# Designing a nanobody against RsfS

The target is ribosomal silencing factor RsfS from Fibrobacterota.

Target sequence: MKNTAEKPLGGKELVDVVVKSAQEKLAEEIVVIDISELHGTADWFIICQGDNTVHNSAIAGGIVGSTKELGTRPWREEGSEEGRWVLIDYSDVVVHIMLPELRTYYDLEELWSKGKRTDIPGASS

Starting nanobody, numbered sequentially along the chain: QLQLVESGGGLVQAGGSMRLSCAASRNIEGFISGWHRQAPGKQRELVAKILDGGTNYADSVKGRFTISRDNTKNTVYLQMNSLKVEDTAVYYCAANRLGSIRPYWGQGTQVTVSS

The predicted pose of the binder on its target:
């Protein structure tokens, strides 16, 4: 059964909302990794980047705002005040918004390379 | 607070094996954990890292070293095989919570590989 506006979002439906919100805020290099078949605490990782800390904070606000309008709030949010590495944790979906240099340094995409990766185009047209 | 304590270092002949352990003072699920090393006169460099079963290795150790984690013991391991003199260094355990750019570090353990 699909979640409605009165029910929390989860799974792929939540992933789709997050990706769309990130695109609307001009997030770049959006990657979705399905790790549901691996032994971990989440099913999905979403990784993207903005140009600077202010841009990352705007992306995070857009995502959280969009999911809240649809009845879904994150369990945990980290790093949003500084904007260098923002983590938004919805439990089964975890979002990472990172400055490009930190994204390269931590290389989370390589750590989760056993997952099913999808590269998402940037802003919609 | 998180404290990290390394053990298992020492002297080993080239071609030998050694296993390092890093005991954490609390549960480290959701932390990116790993090992770095610093040889005399060199900068500290990444050796291996682990998060939720995913691993990443420096090119210089691929195929020889294996990182693993036992969450029930809050311990990260580094199995080092086919050791070379060039692997001689102080090995440091590191861990940081996802979303944080400041890792916790252990005190380091000396590994010396003799020819």
């Amino acid at each position: 059964m699909k979640n409605t506006a009165e029910k929390p979002l989860g799974g792929k439906e939540l992933v789709d909302v997050v990706v769309k919100s990130a695109q609307e805020k001009l997030a770049e290099e959006i990657v979705v990794i399905d790790i549901s078949e691996l032994h971990g605490t989440a099913d999905w990782f979403i990784i993207c980047q903005g140009d600077n800390t202010v841009h990352n904070s705007a992306i995070a606000g857009g995502i959280v705002g969009s999911t809240k309008e649809l009845g879904t709030r994150p369990w945990r949010e980290e790093g949003s005040e500084e904007g260098r590495w923002v983590l938004i944790d919805y439990s089964d979906v975890v979002v990472h918004i990172m400055l490009p240099e930190l994204r390269t340094y931590y290389d989370l995409e390589e750590l989760w390379s056993k997952g099913k990766r999808t590269d998402i185009p940037g802003a919609s047209s | 607070q998180l404290q990290l304590v390394e053990s298992g270092g020492g002297l080993v002949q080239a071609g030998g094996s050694m296993r390092l352990s890093c005991a954490a003072s609390r549960n480290i699920e959701g932390f990116i954990s790993g090992w770095h090393r610093q040889a005399p006169g060199k900068q500290r460099e990444l050796v291996a890292k682990i998060l939720d079963g995913g691993t990443n290795y420096a090119d210089s150790v691929k195929g020889r070293f294996t990182i693993s984690r036992d969450n029930t013991k809050n311990t990260v391991y580094l199995q080092m095989n086919s050791l070379k003199v060039e692997d001689t260094a102080v090995y440091y355990c590191a861990a940081n919570r996802l979303g944080s750019i400041r890792p916790y570090w252990g005190q380091g353990t000396q590994v010396t590989v003799s020819s």

All structures and outcomes here come from computational predictions of the binding interface, and none is measured.

## Step 1: G53V

Does G53V reduce the binder's affinity for the target?

Prediction: No, it raises it. Gly53 in CDR2 has no stable contact, whereas valine rests against target Leu38 and Gly40, probably burying more nonpolar surface. Binder Asp52 also gains a hydrogen bond to the target's Thr41 backbone, and binder Arg97 a salt bridge to target Glu78. The replacement is kept.

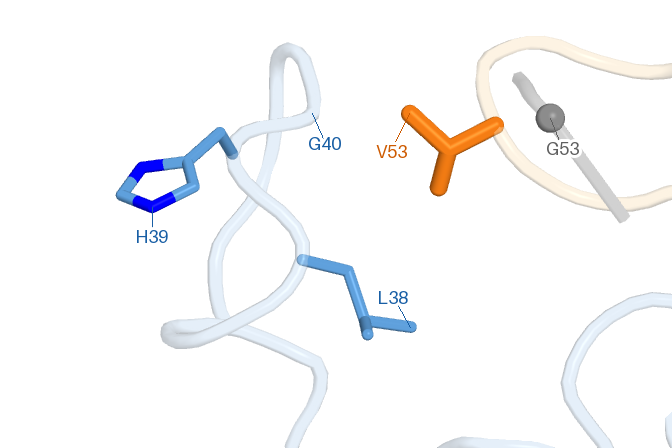
G53V beside target Leu38 and Gly40, with the old side chain gray, the new one orange and target residues blue. Only one of the repeated predictions is pictured each time, with dashes for its possible hydrogen bonds; the discussion ignores those that don't recur across predictions.

## Step 2: I101V

Is I101V likely to strengthen binding?

Prediction: No, it is probably neutral. Ile101 in CDR3 lies against target Arg84 and Leu102. Valine keeps both and adds target Trp85, so the smaller branched side chain seems to serve about equally well. Isoleucine stays.

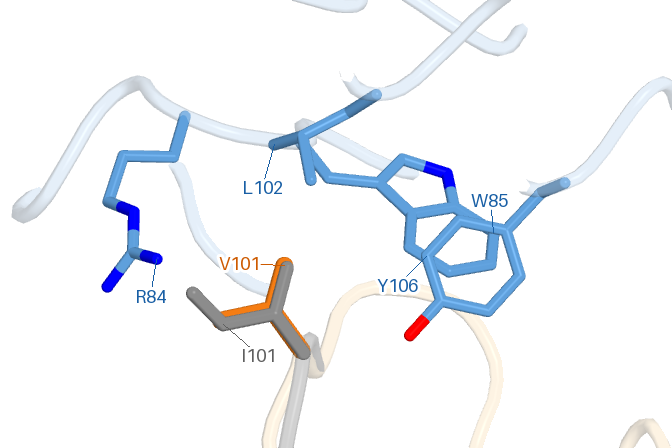
I101V among target Arg84, Trp85, Leu102 and Tyr106.

## Step 3: I32V + G54E

Up, down or flat: how does I32V + G54E affect binding?

Prediction: Sharply down. Ile32 in CDR1 contacts target Tyr106 and Leu108, while Gly54 in CDR2 grazes target Leu111 and Trp112. The variant cannot be placed reliably on the target. Trimming a hydrophobic contact or putting a charge beside nonpolar residues could each be responsible. Neither replacement is kept.

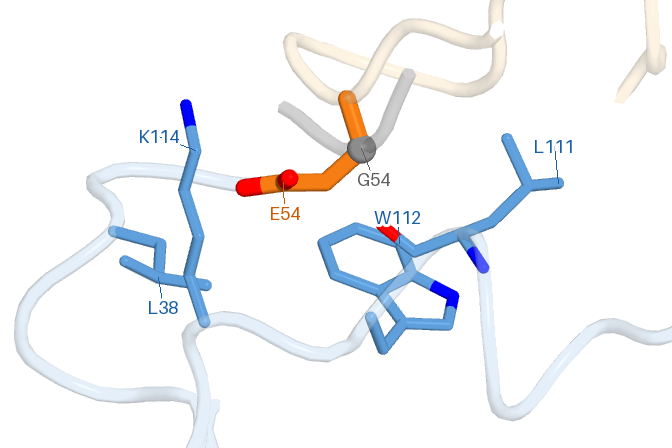
G54E near target Leu38, Leu111, Trp112 and Lys114.

## Step 4: G99I

Does G99I help, hurt or make no difference?

Prediction: It hurts badly. Gly99 in CDR3 lightly brushes target Glu78, Gly79, Trp85 and Leu87. With isoleucine, no dependable binding arrangement emerges. There may be too little room for the side chain, or the loop may need glycine's backbone freedom. Glycine stays.

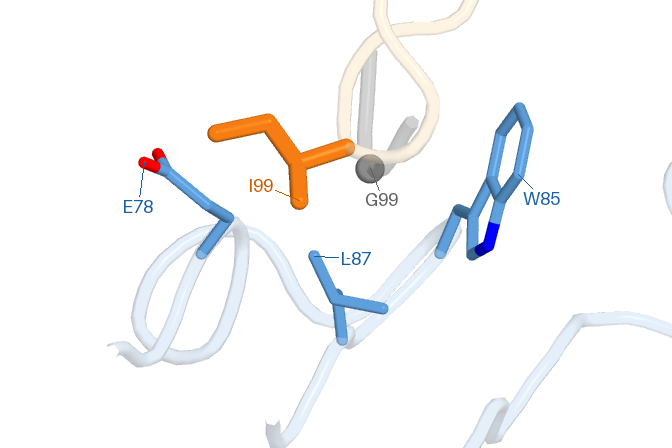
G99I laid onto the earlier design's pose, near target Glu78, Trp85 and Leu87.

## Step 5: D52L

How does D52L compare in affinity with the best design so far?

Prediction: It falls far short. Asp52 in CDR2 sits against target Gly40 and hydrogen-bonds to target Thr41, including its backbone. Leucine meets target Phe45 instead. Its side chain cannot form hydrogen bonds, and the nonpolar contact apparently fails to compensate. Aspartate stays.

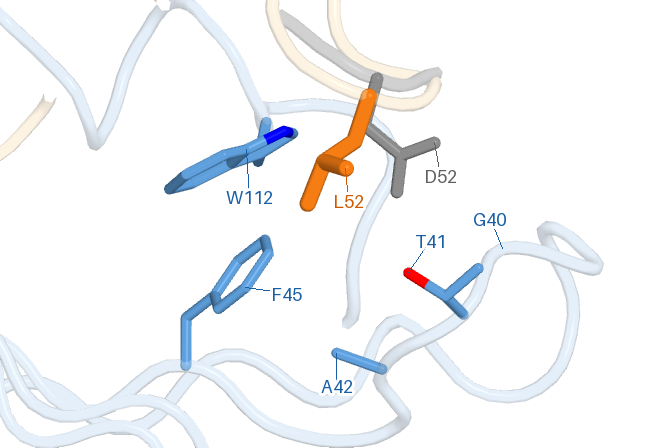
D52L near target Gly40, Thr41 and Phe45.

## Step 6: V53F

Does V53F lower affinity?

Prediction: No, it leaves it about as it is. Phenylalanine in CDR2 retains target Leu38 and exchanges target Gly40 for Ile35 and Trp112. Binder Lys49 gains a hydrogen bond to the target's Tyr105 backbone, but binder Asp52 loses its bond to the target's Thr41 backbone, and binder Leu98 loses target Leu87. Gains and losses seem to cancel, and valine stays.

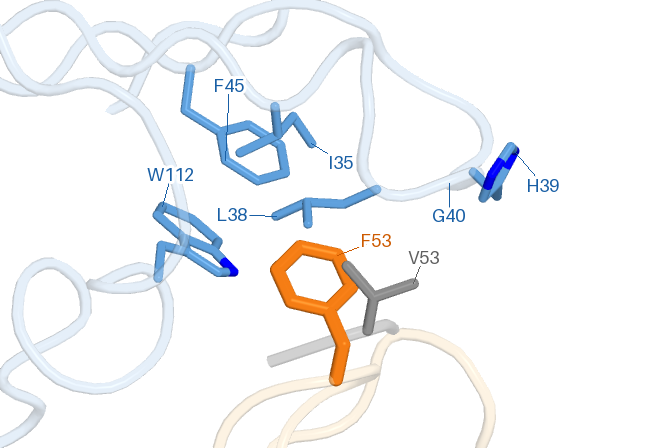
V53F among target Ile35, Leu38, Gly40 and Trp112.

## Step 7: G54A + I101P

Is G54A + I101P likely to strengthen binding?

Prediction: Yes, likely. In CDR2, Ala54 settles against target Leu111 and Trp112, which glycine only skimmed. In CDR3, Pro101 keeps target Arg84 and Leu102, adds target Trp85, and hydrogen-bonds through its backbone to target Tyr106.

Target Trp112 gains binder Asp52 and Val53 as partners while losing binder Leu51. Binder Asn96 gains a hydrogen bond to target Tyr106, and binder Arg97 loses its salt bridge. A snug methyl group and a stiffer loop may both contribute, but their effects cannot be separated. Both replacements are kept.

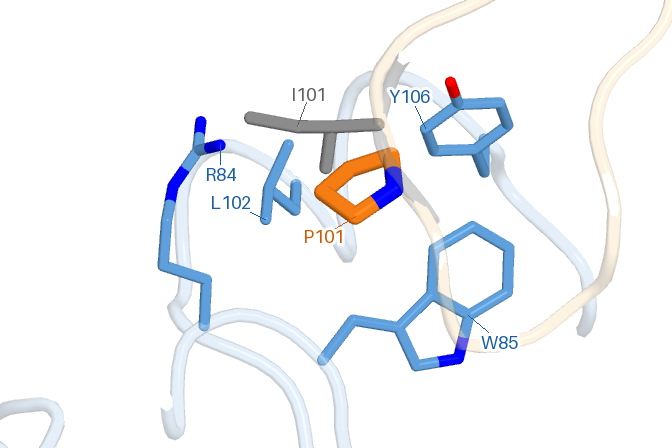
I101P among target Arg84, Trp85, Leu102 and Tyr106.

## Step 8: E29I + G30H + N96A + S100D

Does binding go up, go down or stay flat with E29I + G30H + N96A + S100D?

Prediction: Up. In CDR1, His30 lies against target Trp75 and Arg76 and hydrogen-bonds to the latter, where glycine had no lasting contact. Binder position 29 has no stable partner before or after. In CDR3, Ala96 stays against target Tyr106 without asparagine's hydrogen bond, and Asp100, like serine, hardly reaches target Trp85.

Binder Arg97 regains its salt bridge to target Glu78. That and the wider CDR1 contact may explain the gain, though no replacement is isolated. All four are carried forward.

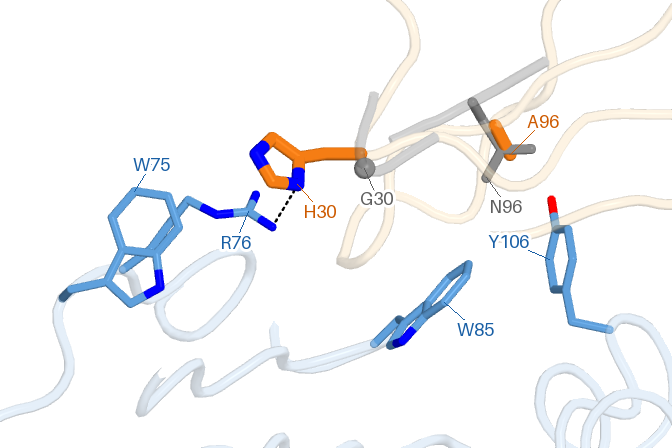
N96A and G30H with target Trp75, Arg76, Trp85 and Tyr106.

## Step 9: D100N

Is D100N helpful, harmful or neutral?

Prediction: Neutral. Both side chains at this CDR3 position only graze target Trp85, suggesting that the negative charge matters little here. Aspartate stays.

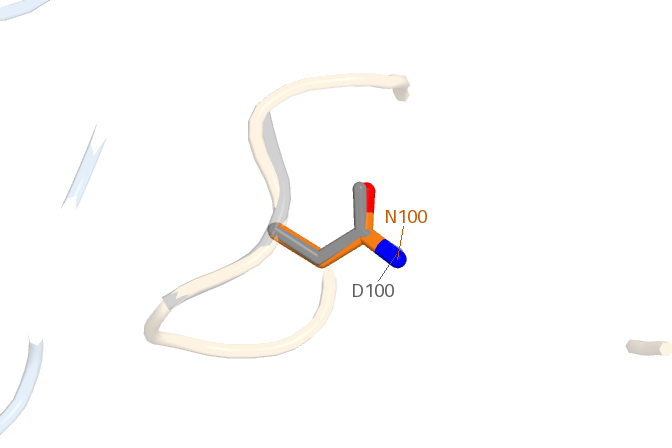
D100N, with no target residue close enough to be drawn.

## Step 10: H30D

How does the affinity of H30D compare with that of the best design so far?

Prediction: It matches closely. Aspartate in CDR1 gives up target Trp75 but remains against target Arg76, with a salt bridge in place of histidine's hydrogen bond. The charge pairing may offset the lost aromatic contact. Histidine stays.

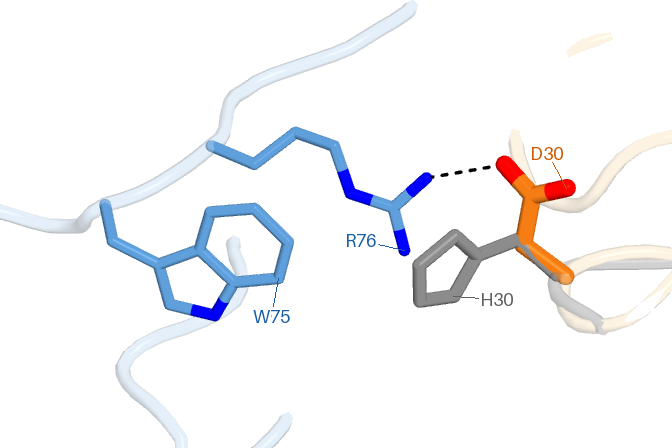
H30D beside target Trp75 and Arg76.

## Step 11: R97D + L98R + G99W + D100I

Does R97D + L98R + G99W + D100I reduce affinity?

Prediction: Yes, greatly. No trustworthy complex emerges for this rewritten CDR3. The replacements reverse the charge that paired with target Glu78, put arginine where leucine met target Trp85, Leu87 and His96, and add bulk at binder Gly99. Any of these could be damaging, while binder position 100 had little contact to lose. None is kept.

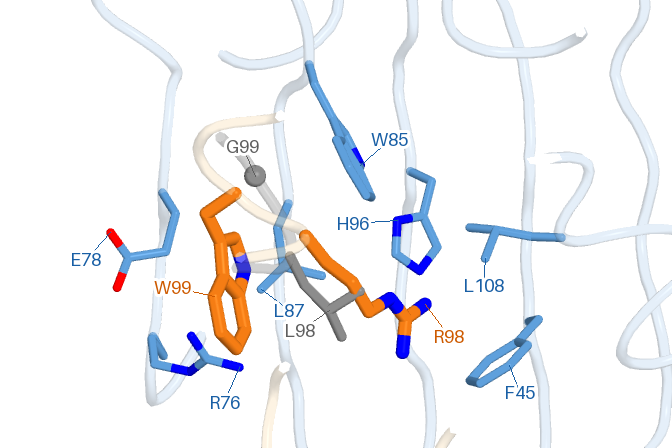
L98R and G99W laid onto the earlier design's pose, near target Glu78, Trp85, Leu87 and His96.

## Step 12: P101L

Is P101L likely to tighten binding?

Prediction: No, it probably weakens it severely. Leucine in CDR3 contacts target Arg84, Leu102 and Tyr106, but lacks proline's contact with target Trp85 and its backbone hydrogen bond to target Tyr106. Proline's ring may hold the loop in a shape that permits both. Proline stays.

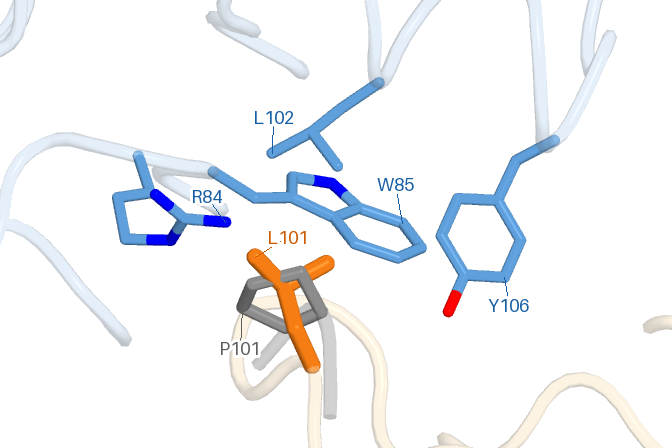
P101L among target Arg84, Trp85, Leu102 and Tyr106.

## Step 13: H30Q

Up, down or flat: what does H30Q do to binding?

Prediction: Flat. Glutamine in CDR1 loses target Trp75 but still lies against target Arg76 and hydrogen-bonds to it. The tryptophan contact thus looks dispensable even without a salt bridge to replace it. Histidine stays.

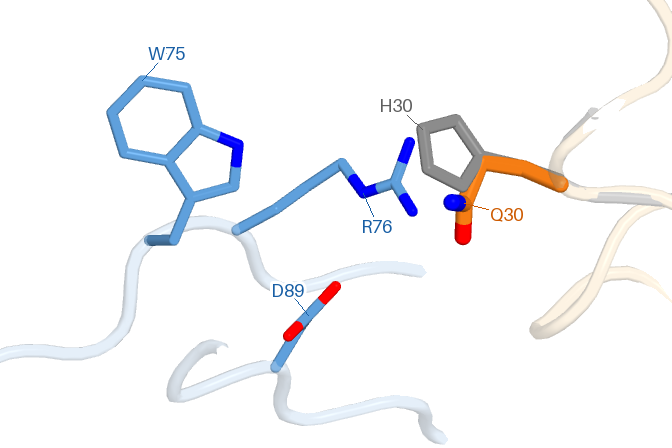
H30Q near target Trp75, Arg76 and Asp89.

## Step 14: T55D

Does T55D help, hurt or change nothing?

Prediction: It changes little. Threonine and aspartate at this CDR2 position both make only glancing contact with target Leu111, so the added charge probably remains in water. Threonine stays.

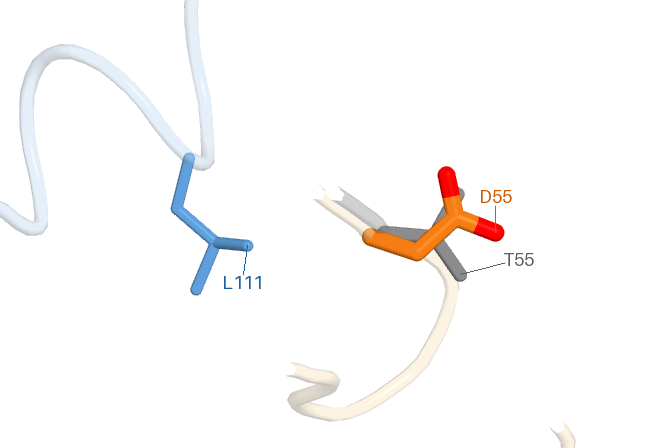
T55D near target Leu111.

## Step 15: L51M + V53N + A54I + G99L

How does L51M + V53N + A54I + G99L fare in affinity against the best design so far?

Prediction: It falls far below it. In CDR2, Leu51, Val53 and Ala54 together cover target Leu38, Gly40, Leu111 and Trp112. The variant has no reliable placement. Added polarity or bulk could disturb that patch, and leucine at Gly99 in CDR3 resembles the isoleucine that was damaging alone. The cause remains unresolved, and none is kept.

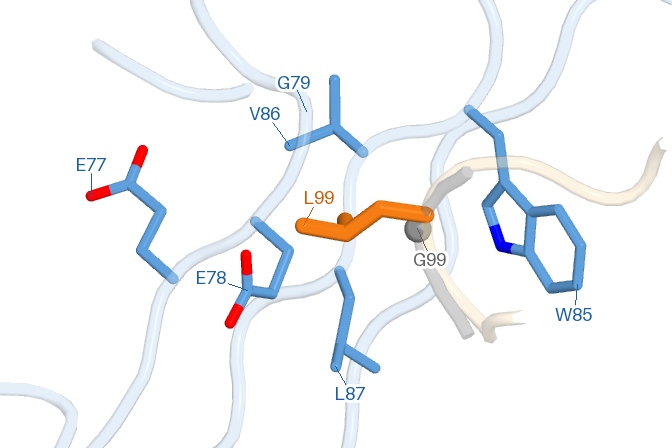
G99L laid onto the earlier design's pose, near target Glu78, Gly79, Trp85 and Leu87.

## Step 16: D52I + T55D + R97K + L98F

Does D52I + T55D + R97K + L98F reduce affinity?

Prediction: Yes, by a wide margin. In CDR2, Ile52 loses the hydrogen bonds to target Thr41, while Asp55 remains peripheral. In CDR3, Lys97 lacks the salt bridge to target Glu78, although Phe98 keeps leucine's partners. Binder His30 and Val53 lose target Arg76 and Leu38 respectively, while binder Lys49 gains a hydrogen bond to the target's Asp107 backbone. Step 5 makes the loss of binder Asp52 a plausible cause, though it is not isolated here. None is kept.

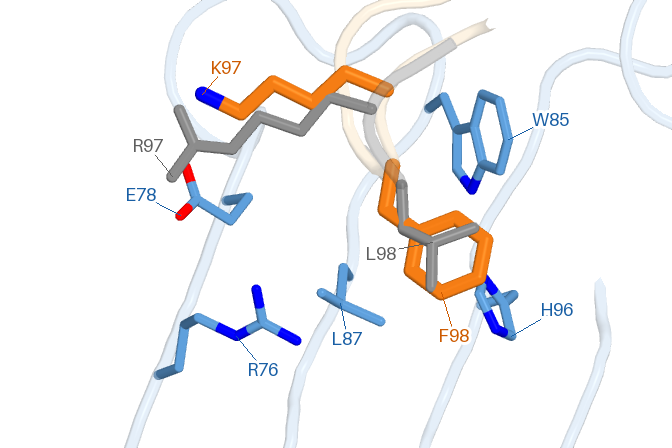
L98F and R97K near target Arg76, Glu78, Trp85, Leu87 and His96.

## Step 17: H30D + N56T

Is H30D + N56T likely to strengthen binding?

Prediction: No, it is probably neutral. Asp30 in CDR1 again loses target Trp75 and forms a salt bridge with target Arg76. In CDR2, Thr56 rests on target Glu110, where asparagine only brushed target Glu110 and Leu111, with no evident benefit. Neither is kept.

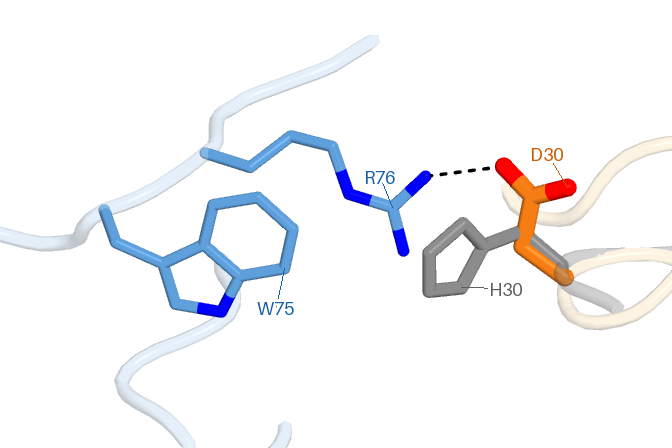
H30D with target Trp75 and Arg76.

## Step 18: H30N + D100N

Is binding up, down or flat with H30N + D100N?

Prediction: Flat. Asn30 in CDR1 loses target Trp75 but preserves the contact and hydrogen bond with target Arg76, which seem sufficient. Asn100 in CDR3, like aspartate, scarcely meets target Trp85. Neither is kept.

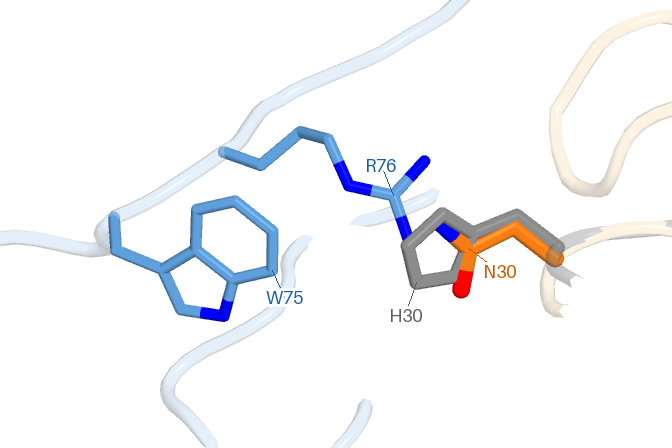
H30N beside target Trp75 and Arg76.

## Which design is best overall?

The design from step 8 is predicted to be far better than the start. It carries E29I + G30H + G53V + G54A + N96A + S100D + I101P.

Final sequence: QLQLVESGGGLVQAGGSMRLSCAASRNIIHFISGWHRQAPGKQRELVAKILDVATNYADSVKGRFTISRDNTKNTVYLQMNSLKVEDTAVYYCAAARLGDPRPYWGQGTQVTVSS

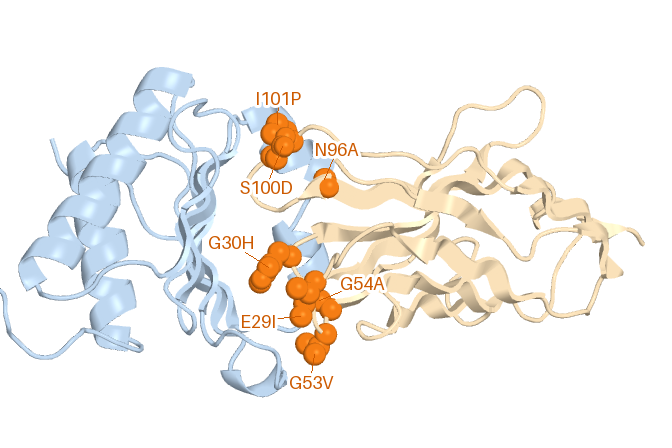
The whole final complex, with the target pale blue, the binder pale orange and side chains that differ from the start as orange spheres.

## What does this target want from a binder?

In CDR2, the predictions favor Asp52 hydrogen-bonding to target Thr41, flanked by nonpolar side chains covering target Leu38, Leu111 and Trp112. Valine or phenylalanine suits binder position 53, and alanine fits at 54.

In CDR3, they favor hydrophobic Leu98 against target Trp85, Leu87 and His96, followed by Gly99, with Pro101 presenting its backbone to target Tyr106. Binder Ile32, Lys49 and Ala96 also meet that tyrosine, and binder Arg97 and Arg102 pair with target Glu78 and Glu82, though these contacts and those of binder Leu98 are never tested alone.

In CDR1, histidine, aspartate, glutamine and asparagine at position 30 serve about equally as polar partners for target Arg76. Binder positions 55, 56 and 100 tolerate the polar alternatives tried.

The predictions argue most clearly against a hydrophobic replacement for binder Asp52, bulk at binder Gly99 and leucine in place of binder Pro101. They also suggest, from combined replacements only, avoiding charges at binder positions 54 and 98.